The starting design was a 65-residue, three-helix minibinder set against a bacterial DUF1499 domain-containing protein.

Target sequence: MNKYSPVFFTSIILSSLIALTGCSSNAPILGVDNGQLTPCPDKPNCVNSFAEDEAHHIKPIVSNESKEVVKNNILNVINSLKNSKVTATESRYVRAEFSSDLFGFVDDVEFYFPESSINQTTIHVRSASRLGYSDFNVNRERIESLRLKLDALEK

Starting binder sequence: MSLEEALELIEDFVEEYGDELSEEQLIDVLQLVQRLAEFKEDEEFIERFYERAEEVYEEFRRARQ

Backbone model:
């Protein structure tokens, strides 16, 4: 029995959200502290290359380029993607936001590359949802996709 | 409309129209379900919805393979 169309269902969900919450998702305070990216919360919606536990750990991205080239490549990749935007840029750090397709949920992605040589830069990464519990592996898959895109720019 | 009624409609929508969603859209819907369930402040209720969300996601992935 087809009681609902996608448009009708979407309208009901949006109305319920407005009725259930007046809260907005504020940008968390993130960045580098004591040479590391902010630890993950105890939820399965965050990966961090500084994390020691298997659930939150993800390998850093290793580039064969200098930090200047790496930074430019990161900016180019983020600016080429839909539903994403760069929100902070520093000499060894980039932050971006990724918004979900239907409801605009925001994930924060950070790139930190304190160590580089003319022939290699190690990029530490953190990707995390702001709210909720399980991200269904989205943050890990996002970092792996970014790894491939950055590698493609070097070739 | 109550929270319980909204969650029931979401469950029915996913059952009826889940095959018409992209994986990204399904994940977005399931994340919404998780957030709505948390307003209930009933741990057993919340856990049931987390479990159902995972089951729906896994069924979707198998159907797309």
């Amino acid at each position: 029995m087809n009681k609902y169309s996608p448009v009708f269902f979407t309208s009901i969900i949006l109305s319920s959200l407005i009725a259930l919450t007046g809260c907005s998702s504020n940008a968390p305070i993130l960045g580098v502290d004591n040479g590391q990216l902010t630890p993950c919360p105890d939820k399965p919606n965050c990966v961090n290359s500084f994390a020691e536990d298997e659930a939150h750990h993800i390998k850093p991205i290793v580039s064969n380029e200098s930090k200047e080239v790496v930074k430019n490549n990161i900016l180019n990749v983020i600016n080429s993607l839909k539903n994403s935007k760069v929100t902070a840029t520093e000499s060894r750090y980039v932050r971006a936001e990724f918004s979900s397709d239907l409801f605009g949920f925001v994930d924060d992605v950070e790139f930190y590359f304190p160590e580089s040589s003319i022939n290699q830069t190690t990029i530490h990464v953190r990707s995390a949802s702001r709210l909720g519990y399980s991200d269904f592996n989205v943050n890990r898959e996002r970092i792996e996709s970014l790894r491939l895109k950055l590698d493609a720019l070097e070739k | 409309m109550s929270l319980e009624e909204a969650l029931e409609l979401i469950e029915d929508f996913v059952e009826e129209y889940g095959d018409e969603l992209s994986e990204e859209q399904l994940i977005d819907v399931l994340q919404l379900v998780q957030r709505l369930a948390e307003f209930k402040e009933d741990e057993e209720f919340i856990e049931r919805f987390y479990e159902r969300a995972e089951e729906v996601y896994e069924e979707f992935r198998r159907a797309r393979q």

The binder's second helix lay across two stretches of the target, S100 to F105 and L131 to V138, both mostly loop and rich in hydrophobic side chains. Its third helix met target Y133, S134 and F136, while its first lay against the target's N-terminal segment. All structures and outcomes here were computed, and none was checked by experiment. Each variant was built on the running best, initially the starting design, and compared with it.

The first variant combined L9->V and D28->V. Binder L9 had rested on target Y4 and F9, while D28 had hydrogen-bonded to target S100 and the backbone of L102 and F103. The pair was predicted to bind worse, and no reliable pose emerged. Valine cannot make aspartate's side-chain hydrogen bonds, a plausible cost, although either mutation could have been responsible.

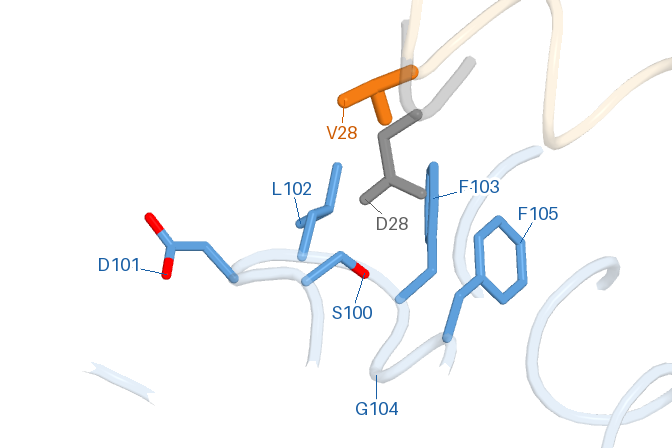
D28->V is shown near target S100, L102 and F103, with the old side chain gray, the new one orange and target residues blue. Each close-up shows one of several predicted models, with close polar atoms joined by dashes; some don't hold up in repeat predictions, and the text doesn't count them.

V29->G removed a side chain that had leaned on target F103. It came out behind in the prediction and could not be placed with confidence. Glycine offers an aromatic ring little surface and tends to loosen helices, so both packing and shape may have suffered.

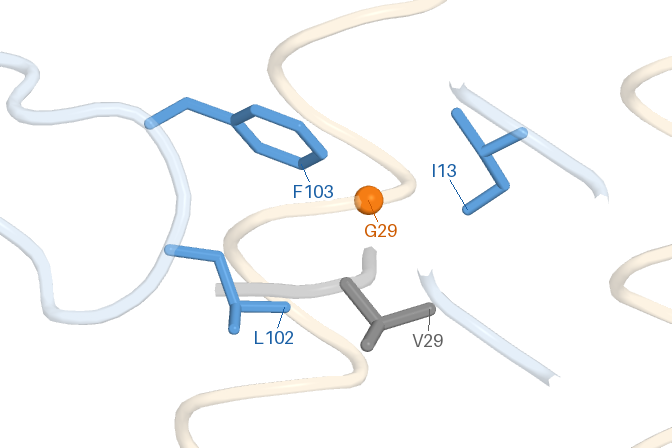
V29->G is shown with target I13, L102 and F103.

L32->K replaced a leucine nestled among target I13, L17, F103 and F105. The calculation strongly disfavored it. Its pose was uncertain, but a charged amine would probably be costly to bury among these hydrophobic residues.

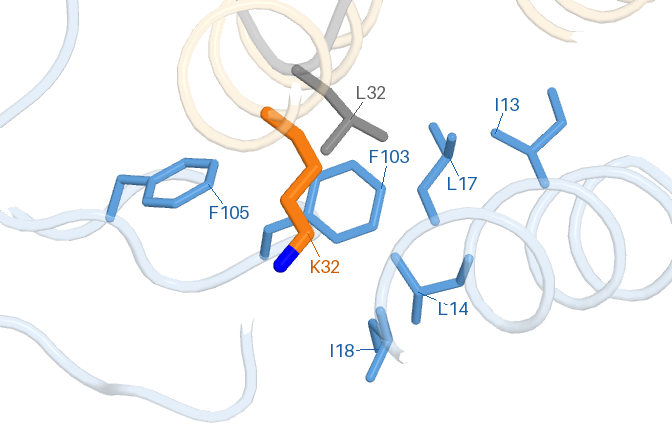
L32->K is shown with target I13, L17, F103 and F105.

In the first helix, I10->T and F13->D came together. Binder I10 had only grazed target F9, whereas F13 had pressed against it. This variant was expected to be a much weaker binder, and it had no dependable pose. Making both positions polar may have cost hydrophobic contact or unsettled the binder's fold.

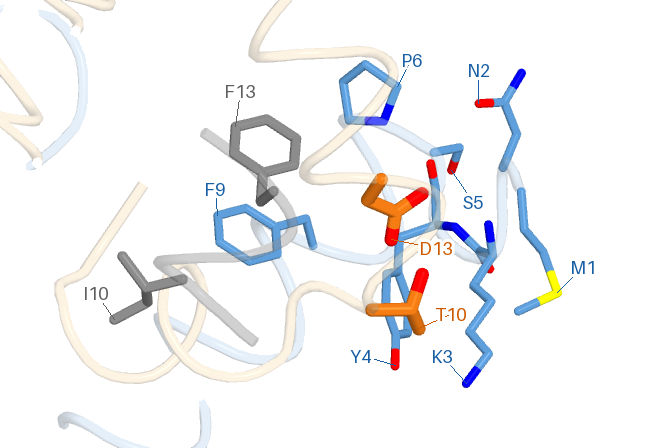
I10->T and F13->D are laid onto the earlier pose, with target Y4, P6 and F9.

D28->H changed only the aspartate that had bonded to target S100 and the neighboring loop backbone. It was predicted to bind worse, with its placement unresolved. As with valine, the likely loss was a compact carboxylate able to accept several hydrogen bonds at once.

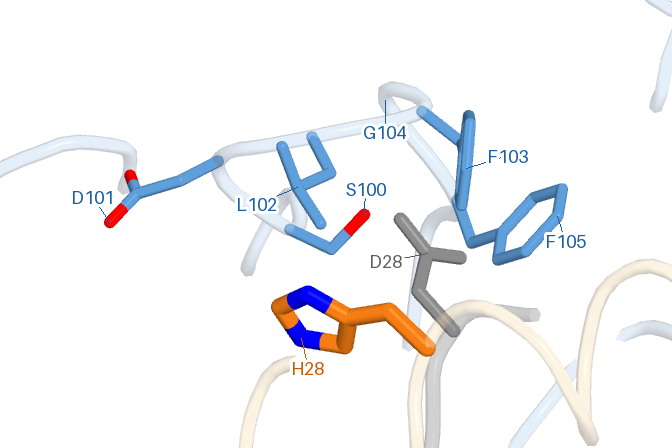
D28->H is shown with target S100, L102 and F103.

Y57->Q exchanged a third-helix ring that had lain against target F136 for a flexible amide. The mutation was expected to hurt. No trustworthy pose was found, so lost aromatic packing remained only a possible explanation.

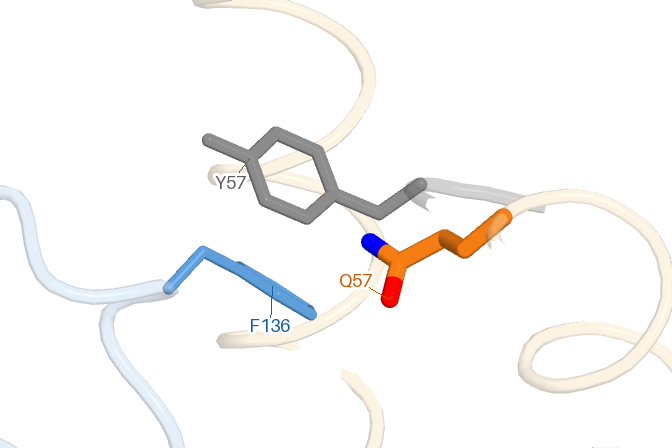
Y57->Q is laid onto the earlier pose beside target F136.

The next variant paired I27->Y with L32->V. Binder I27 had touched target F136 and V138, and L32 had sat in the patch around target F103 and F105. It fell far behind in the prediction and lacked a clear pose. Tyrosine might have crowded one site, or valine underfilled the other.

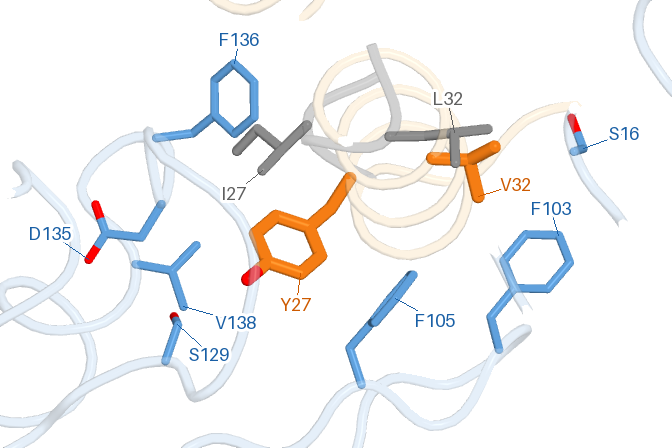
I27->Y and L32->V are shown with target F103, F105, F136 and V138.

Q25->E put a negative charge on a side chain that had rested against target L102. It was predicted to bind far better and became the running best. E25 still touched L102, but the binder shifted: its F13 gained target F8, while its L32, Q34 and L36 lost packing against target L17, S134 and L20, respectively. These contacts did not readily explain the gain.

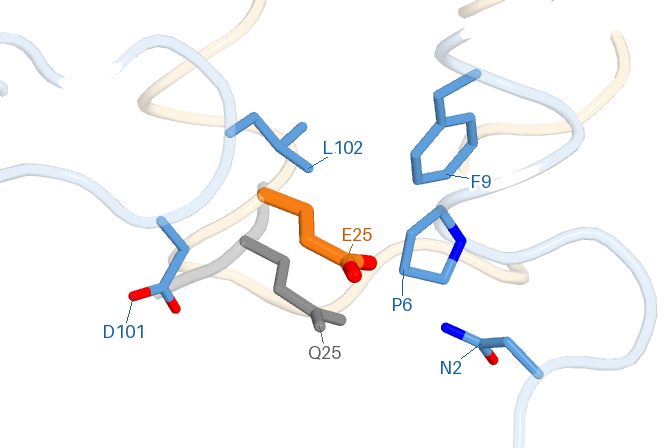
Q25->E is shown with target F9, D101 and L102.

With E25 carried forward, E38->M altered a residue that had only brushed target G132. The calculation strongly disfavored it and gave no reliable pose. So faint a contact hardly explained the drop, though this position may have suited a polar side chain better than a greasy one.

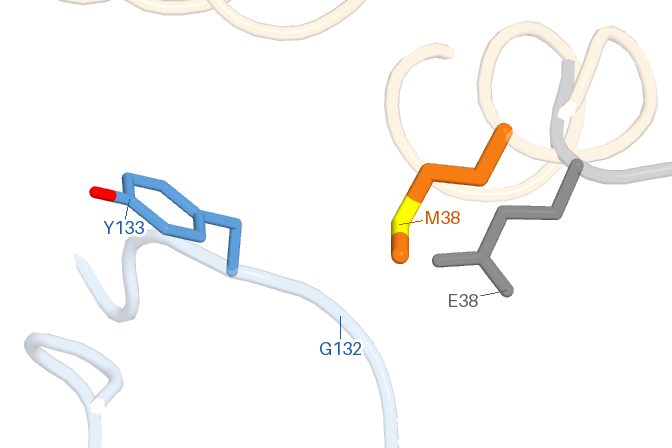
E38->M is shown with target G132 and Y133.

L9->G removed a leucine that by then only skimmed target I12. The variant was expected to be a much weaker binder. In the shifted pose, G9 grazed target F9, and binder F13 lost target F8. Since the leucine had made little contact, glycine may have acted mainly by destabilizing the first helix.

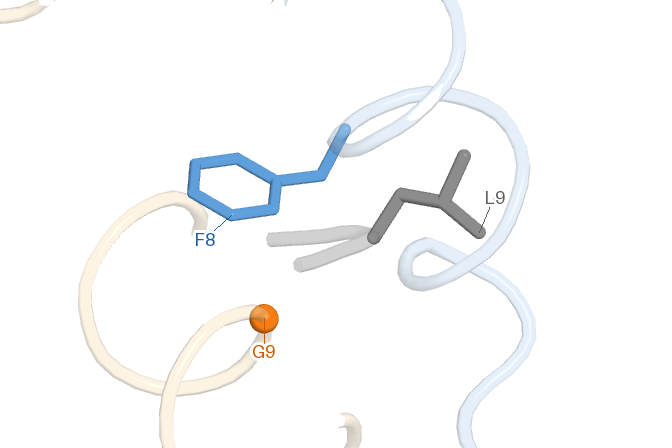
L9->G is shown near target F8, with the old binder laid onto the new pose.

Y50->E replaced a ring that had packed against target Y133. It was predicted to bind far worse, and its pose was uncertain. A carboxylate was probably a poor substitute for a broad aromatic surface in this arrangement.

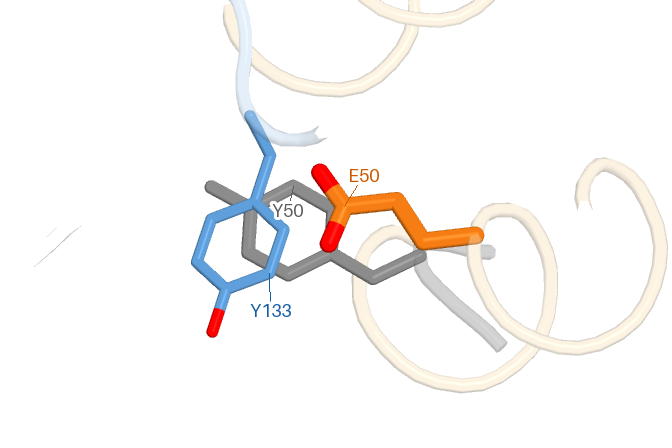
Y50->E is shown beside target Y133.

K40->P changed a lysine in the loop between the binder's second and third helices, where it had made no lasting target contact. It came out far ahead in the prediction and joined E25 in the running best. P40 made no lasting contact either, but the pose moved. Binder D28 gained a hydrogen bond to the backbone of target D101, and binder F39 reached target S24 and L131. Binder F13, Y50 and E54 lost their respective interactions with target F8, Y133 and S134. Proline restricts the backbone, so it may have set the loop in a more useful shape.

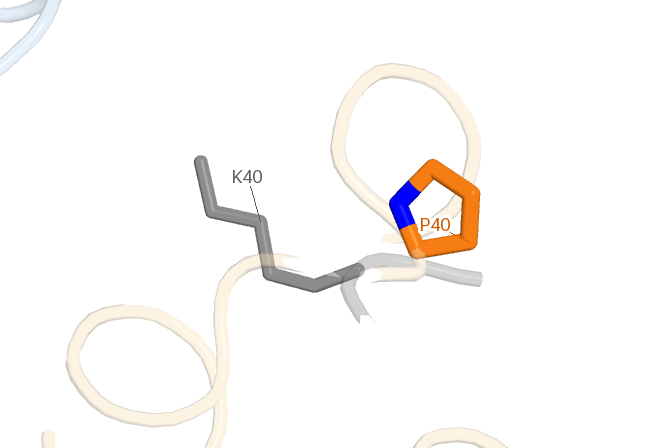
K40->P is shown with the old binder laid onto the new pose.

F39->N and F49->Y followed together. Binder F39 had touched target S24 and L131, and F49 had touched target F103 and F105. The calculation favored the pair, and both entered the running best. N39 had no steady target contact, while Y49 kept F105. As the pose shifted, binder E38 settled against target G132 and moved its hydrogen bond from that residue's backbone to that of Y133. This may have improved the fit, but neither mutation could be credited alone.

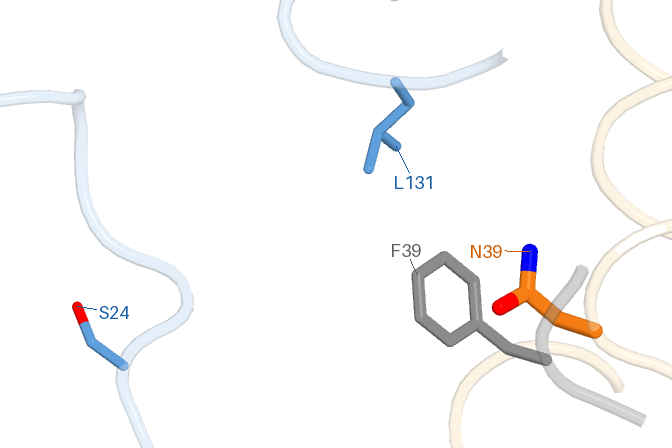
F39->N is shown with target S24 and L131.

E25->Q restored the original glutamine where glutamate had touched target L102. Predicted binding was about the same, so the running best kept E25. Q25 retained L102 and hydrogen-bonded to target D101, and binder D28 gained packing against target S100. Glutamate's earlier advantage apparently depended on the surrounding design.

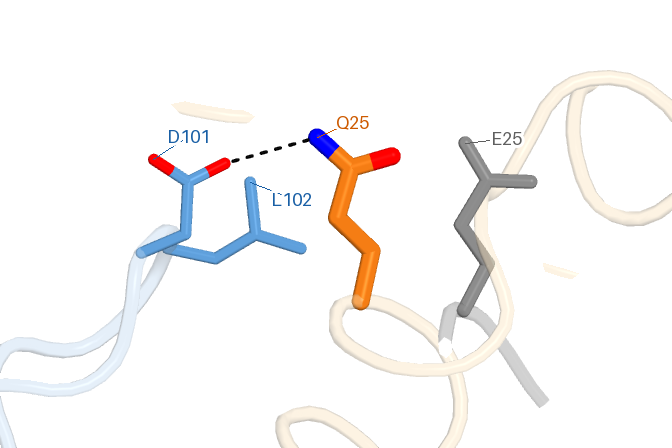
E25->Q is shown with target D101 and L102.

V29->R put a long, charged side chain where valine had met target F103. It was expected to hurt badly. R29 still touched F103, but the binder moved, and its D28 lost the bond to target D101 while its R35 lost packing on target F105 and a bond to the L131 backbone. Accommodating arginine probably cost more than a new salt bridge between binder E41 and target K43 returned.

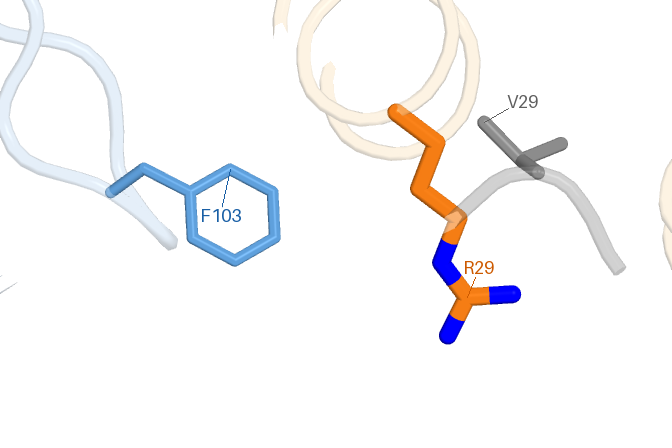
V29->R is shown beside target F103, with the old binder laid onto the new pose.

Q34->Y replaced a glutamine that had bonded to the backbone of target S134 and lain against S134 and F136. It came out far behind in the prediction. Y34 met target G132 and Y133 instead. The displaced binder gained some contacts, but its D28 and R35 lost bonds to the target backbone and its L32 left target F105. The ring was probably too bulky to take the amide's place.

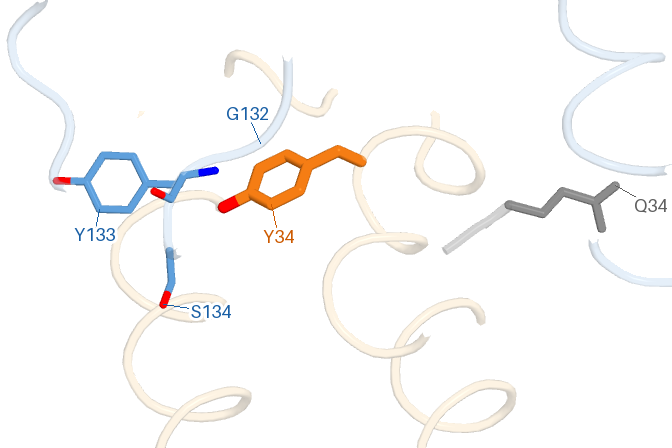
Q34->Y is shown with target G132, Y133 and S134, the old binder laid onto the new pose.

L30->I and F45->V changed residues that had touched target F136 and L131, respectively. The variant was predicted to bind far worse. I30 kept F136, but V45 had no stable target contact, and the shifted binder lost interactions that included its Q31 against target F136. Valine's short reach, or the poor helix-forming tendency of both beta-branched replacements, could have contributed.

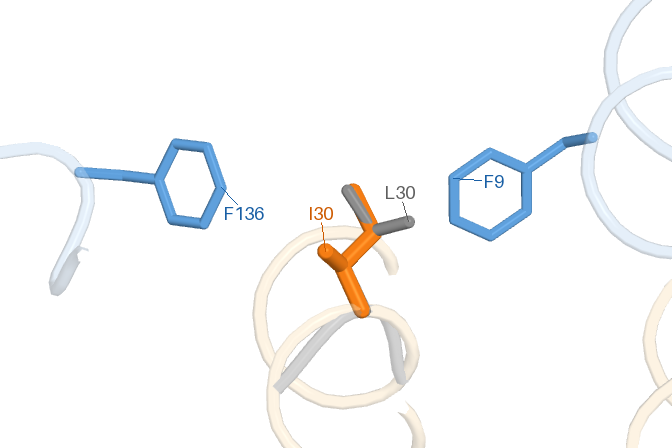
L30->I is shown with target F9 and F136, the old binder laid onto the new pose.

E25->Q was then paired with L26->K. Binder E25 had rested on target L102, while L26 had no regular target partner. The variant came out about level in the prediction and was not kept. Q25 again touched L102 and bonded to target D101, and K26 made no steady contact, suggesting that this position could tolerate a charge.

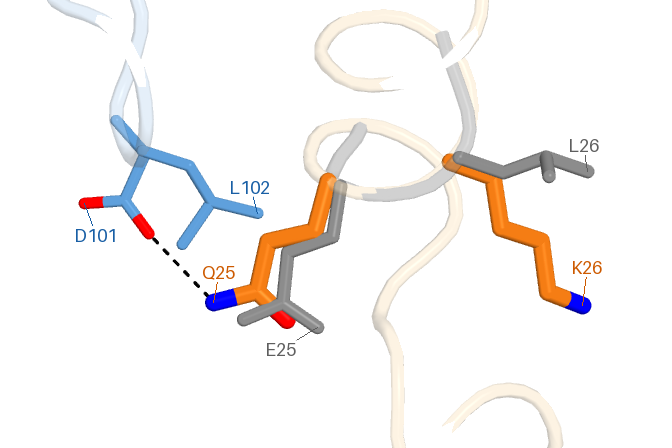
E25->Q and L26->K are shown with target D101 and L102.

The overall best design carried Q25->E, F39->N, K40->P and F49->Y. It was predicted to bind far better than the start, with a confidently modelled interface.

Final binder sequence: MSLEEALELIEDFVEEYGDELSEEELIDVLQLVQRLAENPEDEEFIERYYERAEEVYEEFRRARQ

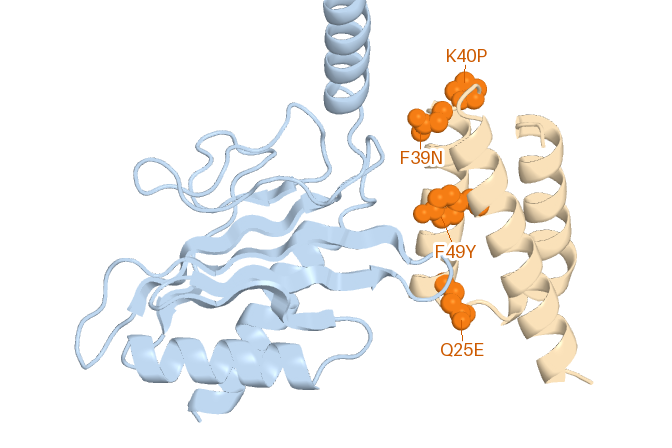
The final complex is shown with the target pale blue, the binder pale orange and the side chains that differ from the start as orange spheres.

Against this target, the predictions favored a helix that combined hydrophobic packing with hydrogen bonds to loop backbone. Binder V29, L32, Y49 and V56 covered the patch formed by target L102, F103 and F105. Binder I27, L30 and Q31 met target F136, and binder F45 met target L131. The polar anchors were a compact carboxylate at binder 28, facing target S100 to F103, and an amide at binder 34, facing target S134. Binder Q31, R35, E38 and R52 added further bonds to the target backbone.

The predictions also favored proline at binder 40 and, as a pair, N39 and Y49, while position 25 ultimately accepted either glutamate or glutamine. They disfavored glycine at binder 9 or 29, positive charge at 29 or 32, rings at 28 or 34, and methionine at 38. Replacing binder Y50 with glutamate or Y57 with glutamine was also disfavored when tried. Several large changes in predicted binding came from residues that scarcely met the target, so the binder's own shape probably mattered alongside its direct contacts.